User: How does this antibody Fv sit on its target, a four helix bundle protein from Flavobacteriaceae?

Starting design: VH: EVQLVQSGAEVKKPGSSVKVSCKASGYTSNVYTVSWVRQAPGQGLEWMGVIFPIFEFTNYAQKFQGRVTITADESTSTAYMELSSLRSEDTAVYYCARKDFTPEGFRYYWGQGTLVTVSS VL: NFMLTQPHSVSESPGKTVTISCTRSSGSITRDLIQWYQQRPGSAPTTVIYEGSKRPSGVPDRFSGSIDSSSNSASLTISGLKTEDEADYYCQSSGRYPGPMVFGGGTKLTVL

Target: MQPVEFSTLPVYKKALEIFRVSRAIACSISDNRNILEMETSEEVNHRFAGELVTDALALVPELAVVQNTSSHSLRLKRARKIQKAARGILLKCRKLEFNGVKEKEFLSLLKSEIQQFNRIFEEWIYNLPMDKKVN

Structure prediction before any mutation:
């Protein structure tokens, strides 16, 4: 049986889509400022937009580590990081909505994508094979 | 072990552009970043920007925004940094620094550096 | 936005121990991962410590890294100093991913 390619996993594809939507929202809010310009902006919504992208960028690297590790403890640690990043994105969506930004439809889409990601991630983690043995 | 080999030294005139390459070998991860860092003679290390190829995402230091372009060609395992509108202050050694995401954590690997001299 | 401050130079005799500090100006030193680089004249930087305290393969165990939250600093400690340790040493913090690489100003280590 061949190993599953990381790039074909539903959880990877969803994480990549979350990044694309997050970046589109941030570019719209910040008038295409880069992340460093967002971080130093006087506008709080630009700073939230930068944090949104930063949280989204964490998903794929941490999924790659989880896919490729044989260590149960590292897998759990990285799974917590992934969940924290996903909650961070959702929190920033809510903060931006509370502040009344015009990107409401995109924020609603992103929140829906996060909810789908959480379901896919939980199923994927549950079904990941344990390695034969640690040593 | 990851190894990075950069293109050779360049001598450039003010107002021109330079493009430095950084070819990677010996890596085991396809989820990685490449940063570009420069060092003027007798000075410290200065971060210029980063590329995350899987996302086609770049982030540039404000000082270089508008003058620097960082790209990657995954088929040749090569990253590029192009700096335009060169001035004498841009004379420096330019380094690529790669970070892979691996189960053991991550660390930076450095290229050997590329001297770019900007003079009339 | 923060800075990393290192002493400009330190010196010590062969066989002794030296500690190079790296102090963060704002925000906690523990917020981001700390790397240490060694750079000999005319050479590229090489990593001697990553993620605060880990050593790459091939780096002698006399190099160690630590974090002190109370002083908001990181430290590189080199025990059993050798003349070959004479180099510039840089600390570096990574911000949130993919943030800037923030470098300290560098420390010249002289082994007398």
């Amino acid at each position: 049986m061949q190993p599953v390619e990381f790039s074909t996993l539903p959880v990877y594809k969803k994480a990549l889509e979350i990044f694309r939507v997050s970046r589109a929202i941030a570019c719209s809010i910040s008038d295409n400022r880069n992340i460093l310009e967002m971080e130093t902006s006087e506008e709080v919504n630009h700073r939230f937009a930068g944090e949104l992208v930063t949280d989204a960028l964490a998903l794929v690297p941490e999924l790659a580590v989880v896919q490729n590790t044989s260590s149960h403890s590292l897998r759990l640690k990285r799974a917590r990081k992934i969940q924290k990043a996903a909650r961070g994105i959702l929190l920033k969506c809510r903060k931006l909505e509370f502040n009344g930004v015009k990107e409401k439809e995109f924020l609603s889409l992103l929140k829906s994508e996060i909810q789908q990601f959480n379901r896919i991630f939980e199923e994927w983690i549950y079904n990941l094979p344990m390695d034969k043995k640690v040593n | 072990e990851v190894q990075l080999v950069q293109s050779g030294a360049e001598v450039k005139k003010p107002g021109s552009s330079v493009k430095v390459s950084c070819k990677a070998s010996g890596y085991t991860s396809n989820v990685y970043t490449v940063s570009w860092v420069r060092q003027a003679p007798g000075q410290g290390l200065e971060w210029m920007g980063v590329i995350f190829p899987i996302f086609e995402f770049t982030n540039y230091a404000q000082k270089f925004q508008g003058r620097v372009t960082i790209t990657a060609d995954e088929s040749t395992s090569t990253a590029y940094m192009e700096l335009s509108s060169l001035r004498s202050e841009d004379t420096a050694v330019y380094y690529c620094a790669r970070k892979d995401f691996t189960p053991e954590g991550f660390r930076y690997y450095w290229g050997q550096g590329t001297l770019v001299t900007v003079s009339s | 936005n923060f800075m990393l401050t290192q002493p400009h130079s330190v010196s010590e005799s062969p066989g002794k121990t030296v500690t190079i500090s790296c102090t963060r100006s704002s925000g906690s030193i523990t917020r981001d991962l700390i790397q240490w680089y060694q750079q000999r004249p005319g050479s590229a930087p090489t990593t001697v410590i990553y993620e605060g305290s880990k050593r790459p393969s091939g780096v002698p165990d006399r190099f160690s890294g630590s974090i002190d939250s109370s002083s908001n600093s990181a430290s590189l400690t080199i025990s059993g100093l050798k003349t070959e340790d004479e180099a510039d040493y840089y600390c570096q913090s990574s911000g949130r991913y993919p943030g800037p690489m923030v470098f300290g100003g560098g420390t010249k280590l002289t082994v007398l």

Advisor: With each chain numbered sequentially, heavy Ile54, Phe55 and Phe57 in CDR-H2 cover a mostly hydrophobic patch including target Tyr12, Leu16, Phe19 and Leu57. Heavy Val31, Phe52 and Phe101 surround target Pro61, while light Arg96 forms a salt bridge with target Asp55. All structures and binding changes here are computed predictions, not measurements.

User: What consequence do heavy I54V and N59T have for binding?

Advisor: Predicted binding becomes much stronger. Heavy Ile54 rested against target Tyr12, whereas the smaller valine only grazes target Tyr12, Leu16 and Val60. Heavy Asn59 skimmed target Asn34, Ile35 and Leu36, while threonine settles against that isoleucine. CDR-H2 may fit more comfortably, though neither edit can be credited alone. This mutant becomes the working design.

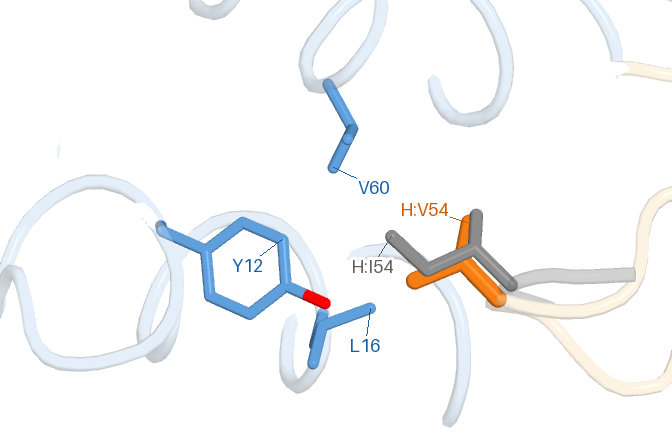
Heavy I54V near target Tyr12, Leu16 and Val60, with the old side chain gray, the new one orange and target residues blue. The close-ups each come from a single predicted structure, whose polar contacts are dashed; the description keeps to bonds found in a majority of the models.

User: Would heavy F52L help or hurt?

Advisor: It is predicted to hurt. This CDR-H2 ring lies against target Leu57 and Pro61, but leucine only brushes the former, and heavy Pro103 loses target Val65. The broad ring probably fills space that leucine cannot, so it stays.

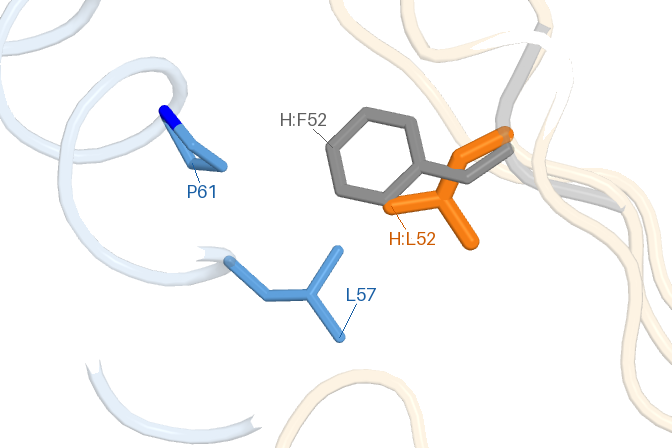
Heavy F52L with target Leu57 and Pro61.

User: What happens in the heavy F57N mutant?

Advisor: Predicted binding stays about level. The ring's contacts with target Phe19, Ile35 and Leu57 give way to a hydrogen bond with target Arg23. That bond may offset the lost packing, but the edit is not kept.

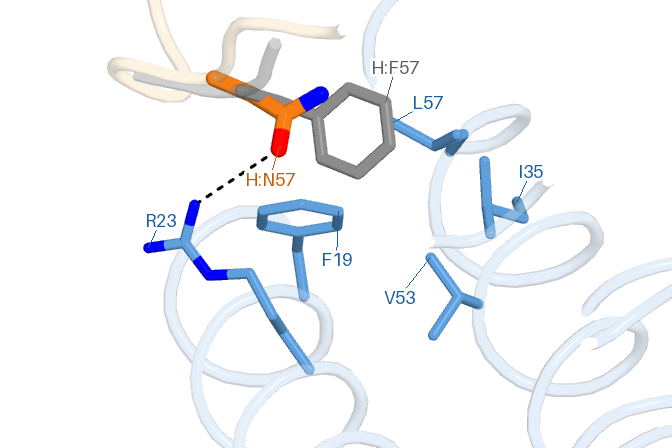
Heavy F57N with target Phe19, Arg23, Ile35 and Leu57.

User: What do heavy T59W and light Y97V do to binding?

Advisor: Modelled binding becomes weaker. Tryptophan trades target Ile35 for Asn34 and Leu36. In CDR-L3, valine keeps light Tyr97's contacts with target Leu57 and Ala58, but loses target Pro61 and the hydrogen bond to Glu62. New polar contacts elsewhere apparently fail to compensate, and both edits are dropped.

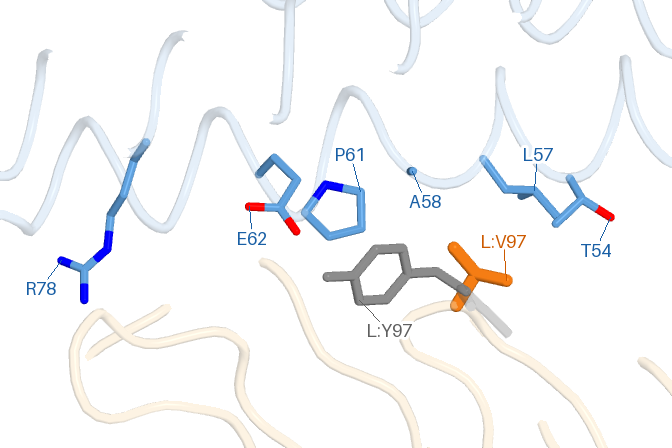
Light Y97V with target Leu57, Ala58, Pro61 and Glu62.

User: Would heavy F101E with light R96Y help or hurt?

Advisor: The pair is predicted to hurt badly. Heavy Phe101 in CDR-H3 touches target Pro61, and light Arg96 touches target Thr54. The mutant cannot be placed reliably, so its contacts are unknown. Burying a charge beside proline could be costly, but that is conjecture. The working design stands.

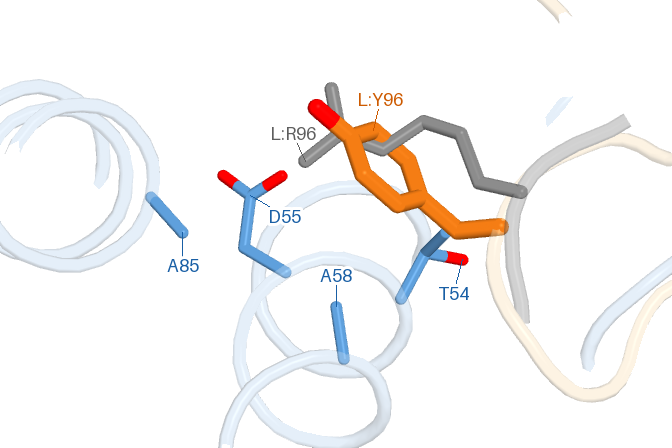
Light R96Y with target Thr54, Asp55, Ala58 and Ala85.

User: What happens with heavy P103T and light R96N?

Advisor: Binding is expected to fall. Heavy Pro103 in CDR-H3 nestles against target Val65, Asn68 and Thr69, whereas threonine scarcely reaches the asparagine. Light Asn96 exchanges contact with target Thr54 for a hydrogen bond to Glu39, and light Pro100 loses target Leu36. Lost packing may outweigh the new bond. Neither edit is kept.

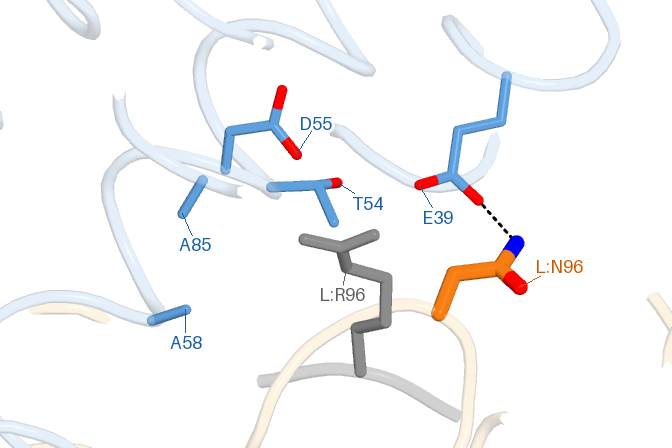
Light R96N with target Glu39, Thr54 and Asp55.

User: What consequence do heavy V31Y and light Y97H have?

Advisor: Predicted binding becomes far weaker. Heavy Val31 in CDR-H1 sits among target Phe6, Val60, Pro61 and Ala64, where tyrosine might be too bulky. Histidine might also miss light Tyr97's bond to target Glu62. The mutant has no dependable pose to check either idea against, and it is set aside.

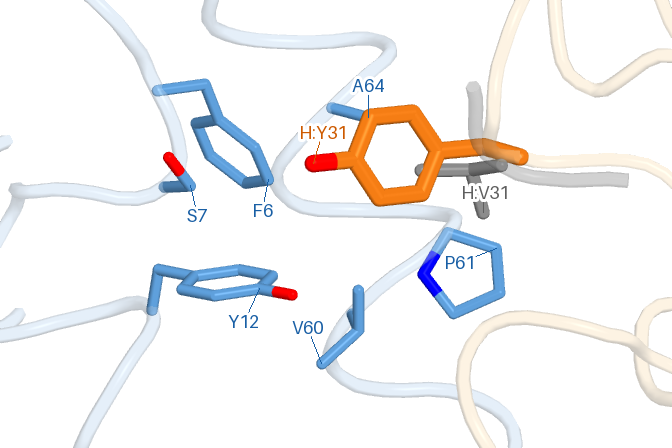
Heavy V31Y with target Phe6, Val60, Pro61 and Ala64.

User: Would heavy F101M and T102W help or hurt?

Advisor: They hurt greatly in the prediction. Methionine preserves contact with target Pro61, and tryptophan reaches target Asn68 where threonine only grazed Val65. However, heavy Val31, Phe57 and Pro103 lose target Ala64, Ile35 and Val65, respectively. A bulkier CDR-H3 may unseat the wider interface, so the working design is unchanged.

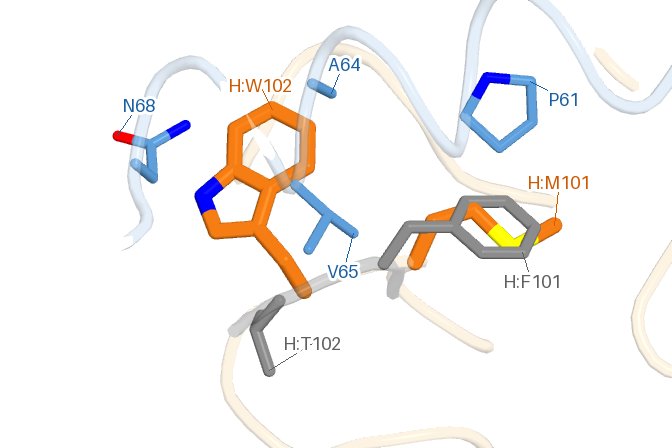
Heavy F101M and T102W with target Pro61, Ala64, Val65 and Asn68.

User: What happens in the mutant with heavy P103M and light Y97F?

Advisor: Computed binding goes down. Methionine finds no lasting contact in place of proline's with target Val65, Asn68 and Thr69. Phenylalanine keeps tyrosine's packing but lacks the hydroxyl that bonds to target Glu62. Either loss could matter, and neither edit carries forward.

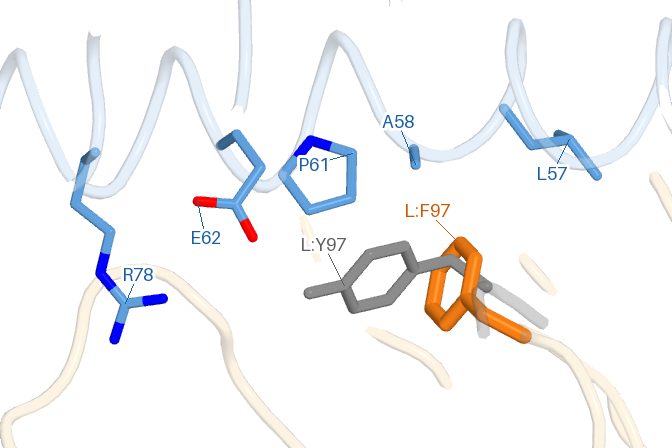
Light Y97F with target Leu57, Ala58, Pro61 and Glu62.

User: How do heavy N30D and P103I affect binding?

Advisor: It is predicted to become much weaker. Heavy Asn30 in CDR-H1 had no stable partner, and aspartate brings a negative charge near target Glu5. Isoleucine retains only target Thr69 from proline's contacts, while heavy Phe57 loses target Phe19 and Ile35. Repulsion and poorer fit may both contribute. The pair is discarded.

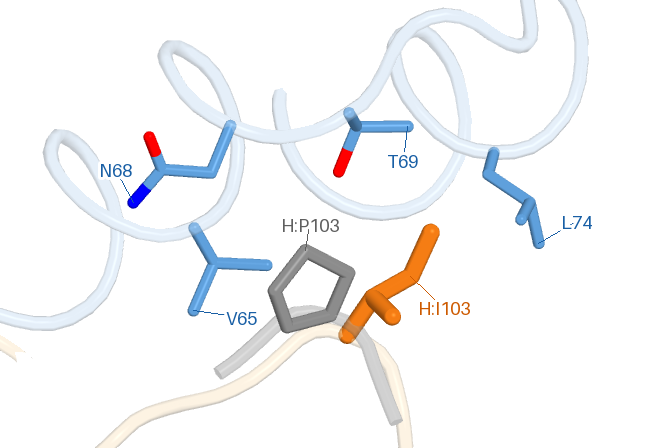
Heavy P103I with target Val65, Asn68, Thr69 and Leu74.

User: Would heavy T59N with light R96Q help or hurt?

Advisor: They are predicted to help. The restored heavy Asn59 gives up threonine's contact with target Ile35, but hydrogen bonds to target Asn34 and leans on Leu36. Light Gln96 leaves target Thr54 and just skims Glu62 and Lys81. The heavy-chain amide may suit this polar loop edge, although it made no such bond in the starting design, and the edits' effects cannot be separated. This becomes the working design.

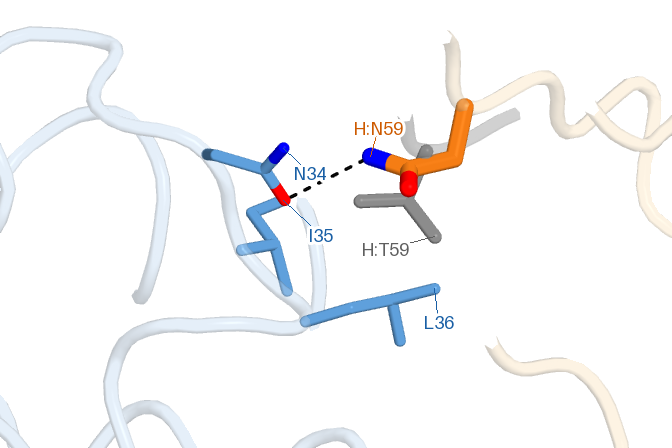
Heavy T59N with target Asn34, Ile35 and Leu36.

User: What happens in the heavy F55Y mutant?

Advisor: Predicted binding goes up. The ring keeps target Leu16, Phe19, Leu57 and Val60, and adds Pro61. Tyrosine also hydrogen bonds to the backbone of target Ala56, Leu57 and Val60. A proline within a helix leaves nearby carbonyl oxygen without its usual partner, which may explain why a hydroxyl suits this spot. The edit joins the working design.

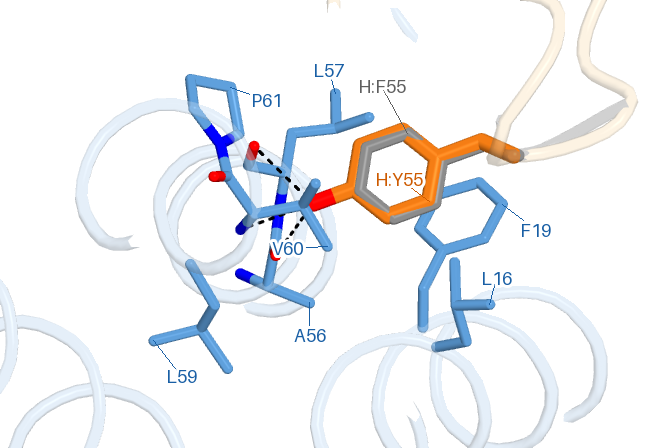
Heavy F55Y with target Leu16, Phe19, Ala56, Leu57, Val60 and Pro61.

User: What consequence do heavy P103A and light Y97F have?

Advisor: Modelled binding becomes weaker. Alanine holds target Thr69 but loses Val65 and Asn68. Phenylalanine keeps only target Leu57, giving up the other packing and the bond to target Glu62. Both CDR3 loops seem less well seated, so neither edit is retained.

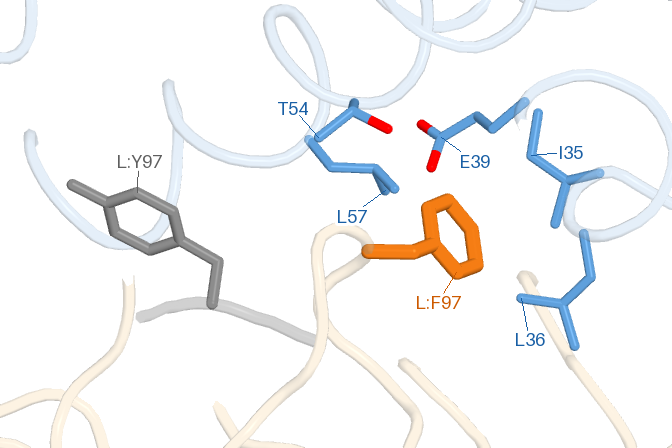
Light Y97F, with the old binder laid onto the new pose, near target Ile35, Leu36, Glu39, Thr54 and Leu57.

User: Would heavy F57L help or hurt?

Advisor: Neither, really, according to the prediction. Leucine keeps target Leu36 but loses Phe19, and light Pro100 slips off target Leu36. As with asparagine earlier, the ring appears dispensable. The working design stays as it is.

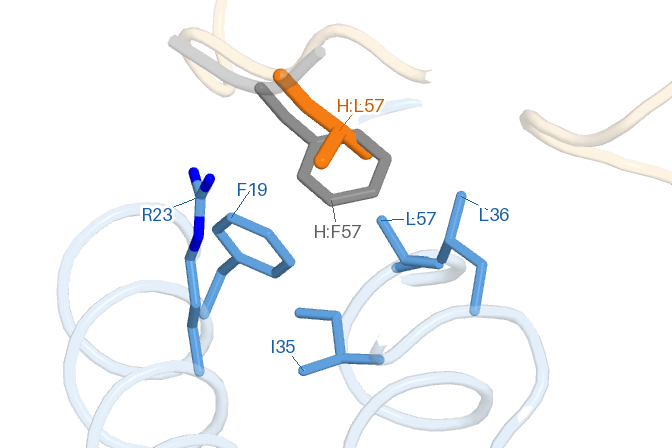
Heavy F57L with target Phe19, Arg23, Ile35, Leu36 and Leu57.

User: Which design comes out best?

Advisor: The one carrying heavy I54V, heavy F55Y and light R96Q. It is predicted to bind far better than the start, with a confidently modelled interface.

Its sequence: VH: EVQLVQSGAEVKKPGSSVKVSCKASGYTSNVYTVSWVRQAPGQGLEWMGVIFPVYEFTNYAQKFQGRVTITADESTSTAYMELSSLRSEDTAVYYCARKDFTPEGFRYYWGQGTLVTVSS VL: NFMLTQPHSVSESPGKTVTISCTRSSGSITRDLIQWYQQRPGSAPTTVIYEGSKRPSGVPDRFSGSIDSSSNSASLTISGLKTEDEADYYCQSSGQYPGPMVFGGGTKLTVL

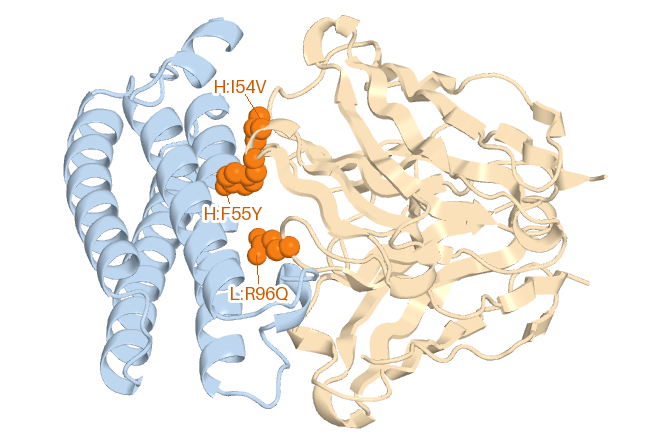
The final complex, with the target pale blue, the binder pale orange and side chains that differ from the start as orange spheres.

User: What does this target want from a binder?

Advisor: The predictions favor close hydrophobic packing around target Leu57, Val60 and Pro61, supported by well-placed hydrogen bonds. The clearest evidence comes from single edits: tyrosine at heavy 55, which both packs and bonds to the backbone, and phenylalanine over leucine at heavy 52. Heavy 57 tolerates smaller side chains, polar or not.

Paired edits suggest, less firmly, keeping compact valines at heavy 31 and 54, aromatic heavy Phe101, rigid heavy Pro103, and light Tyr97 with its hydroxyl toward target Glu62. Neutral amides at heavy 59 and light 96 do well together. With the same caution, the predictions favor avoiding bulky rings at heavy 31, 59 and 102, and negative charge near target Glu5 or Pro61.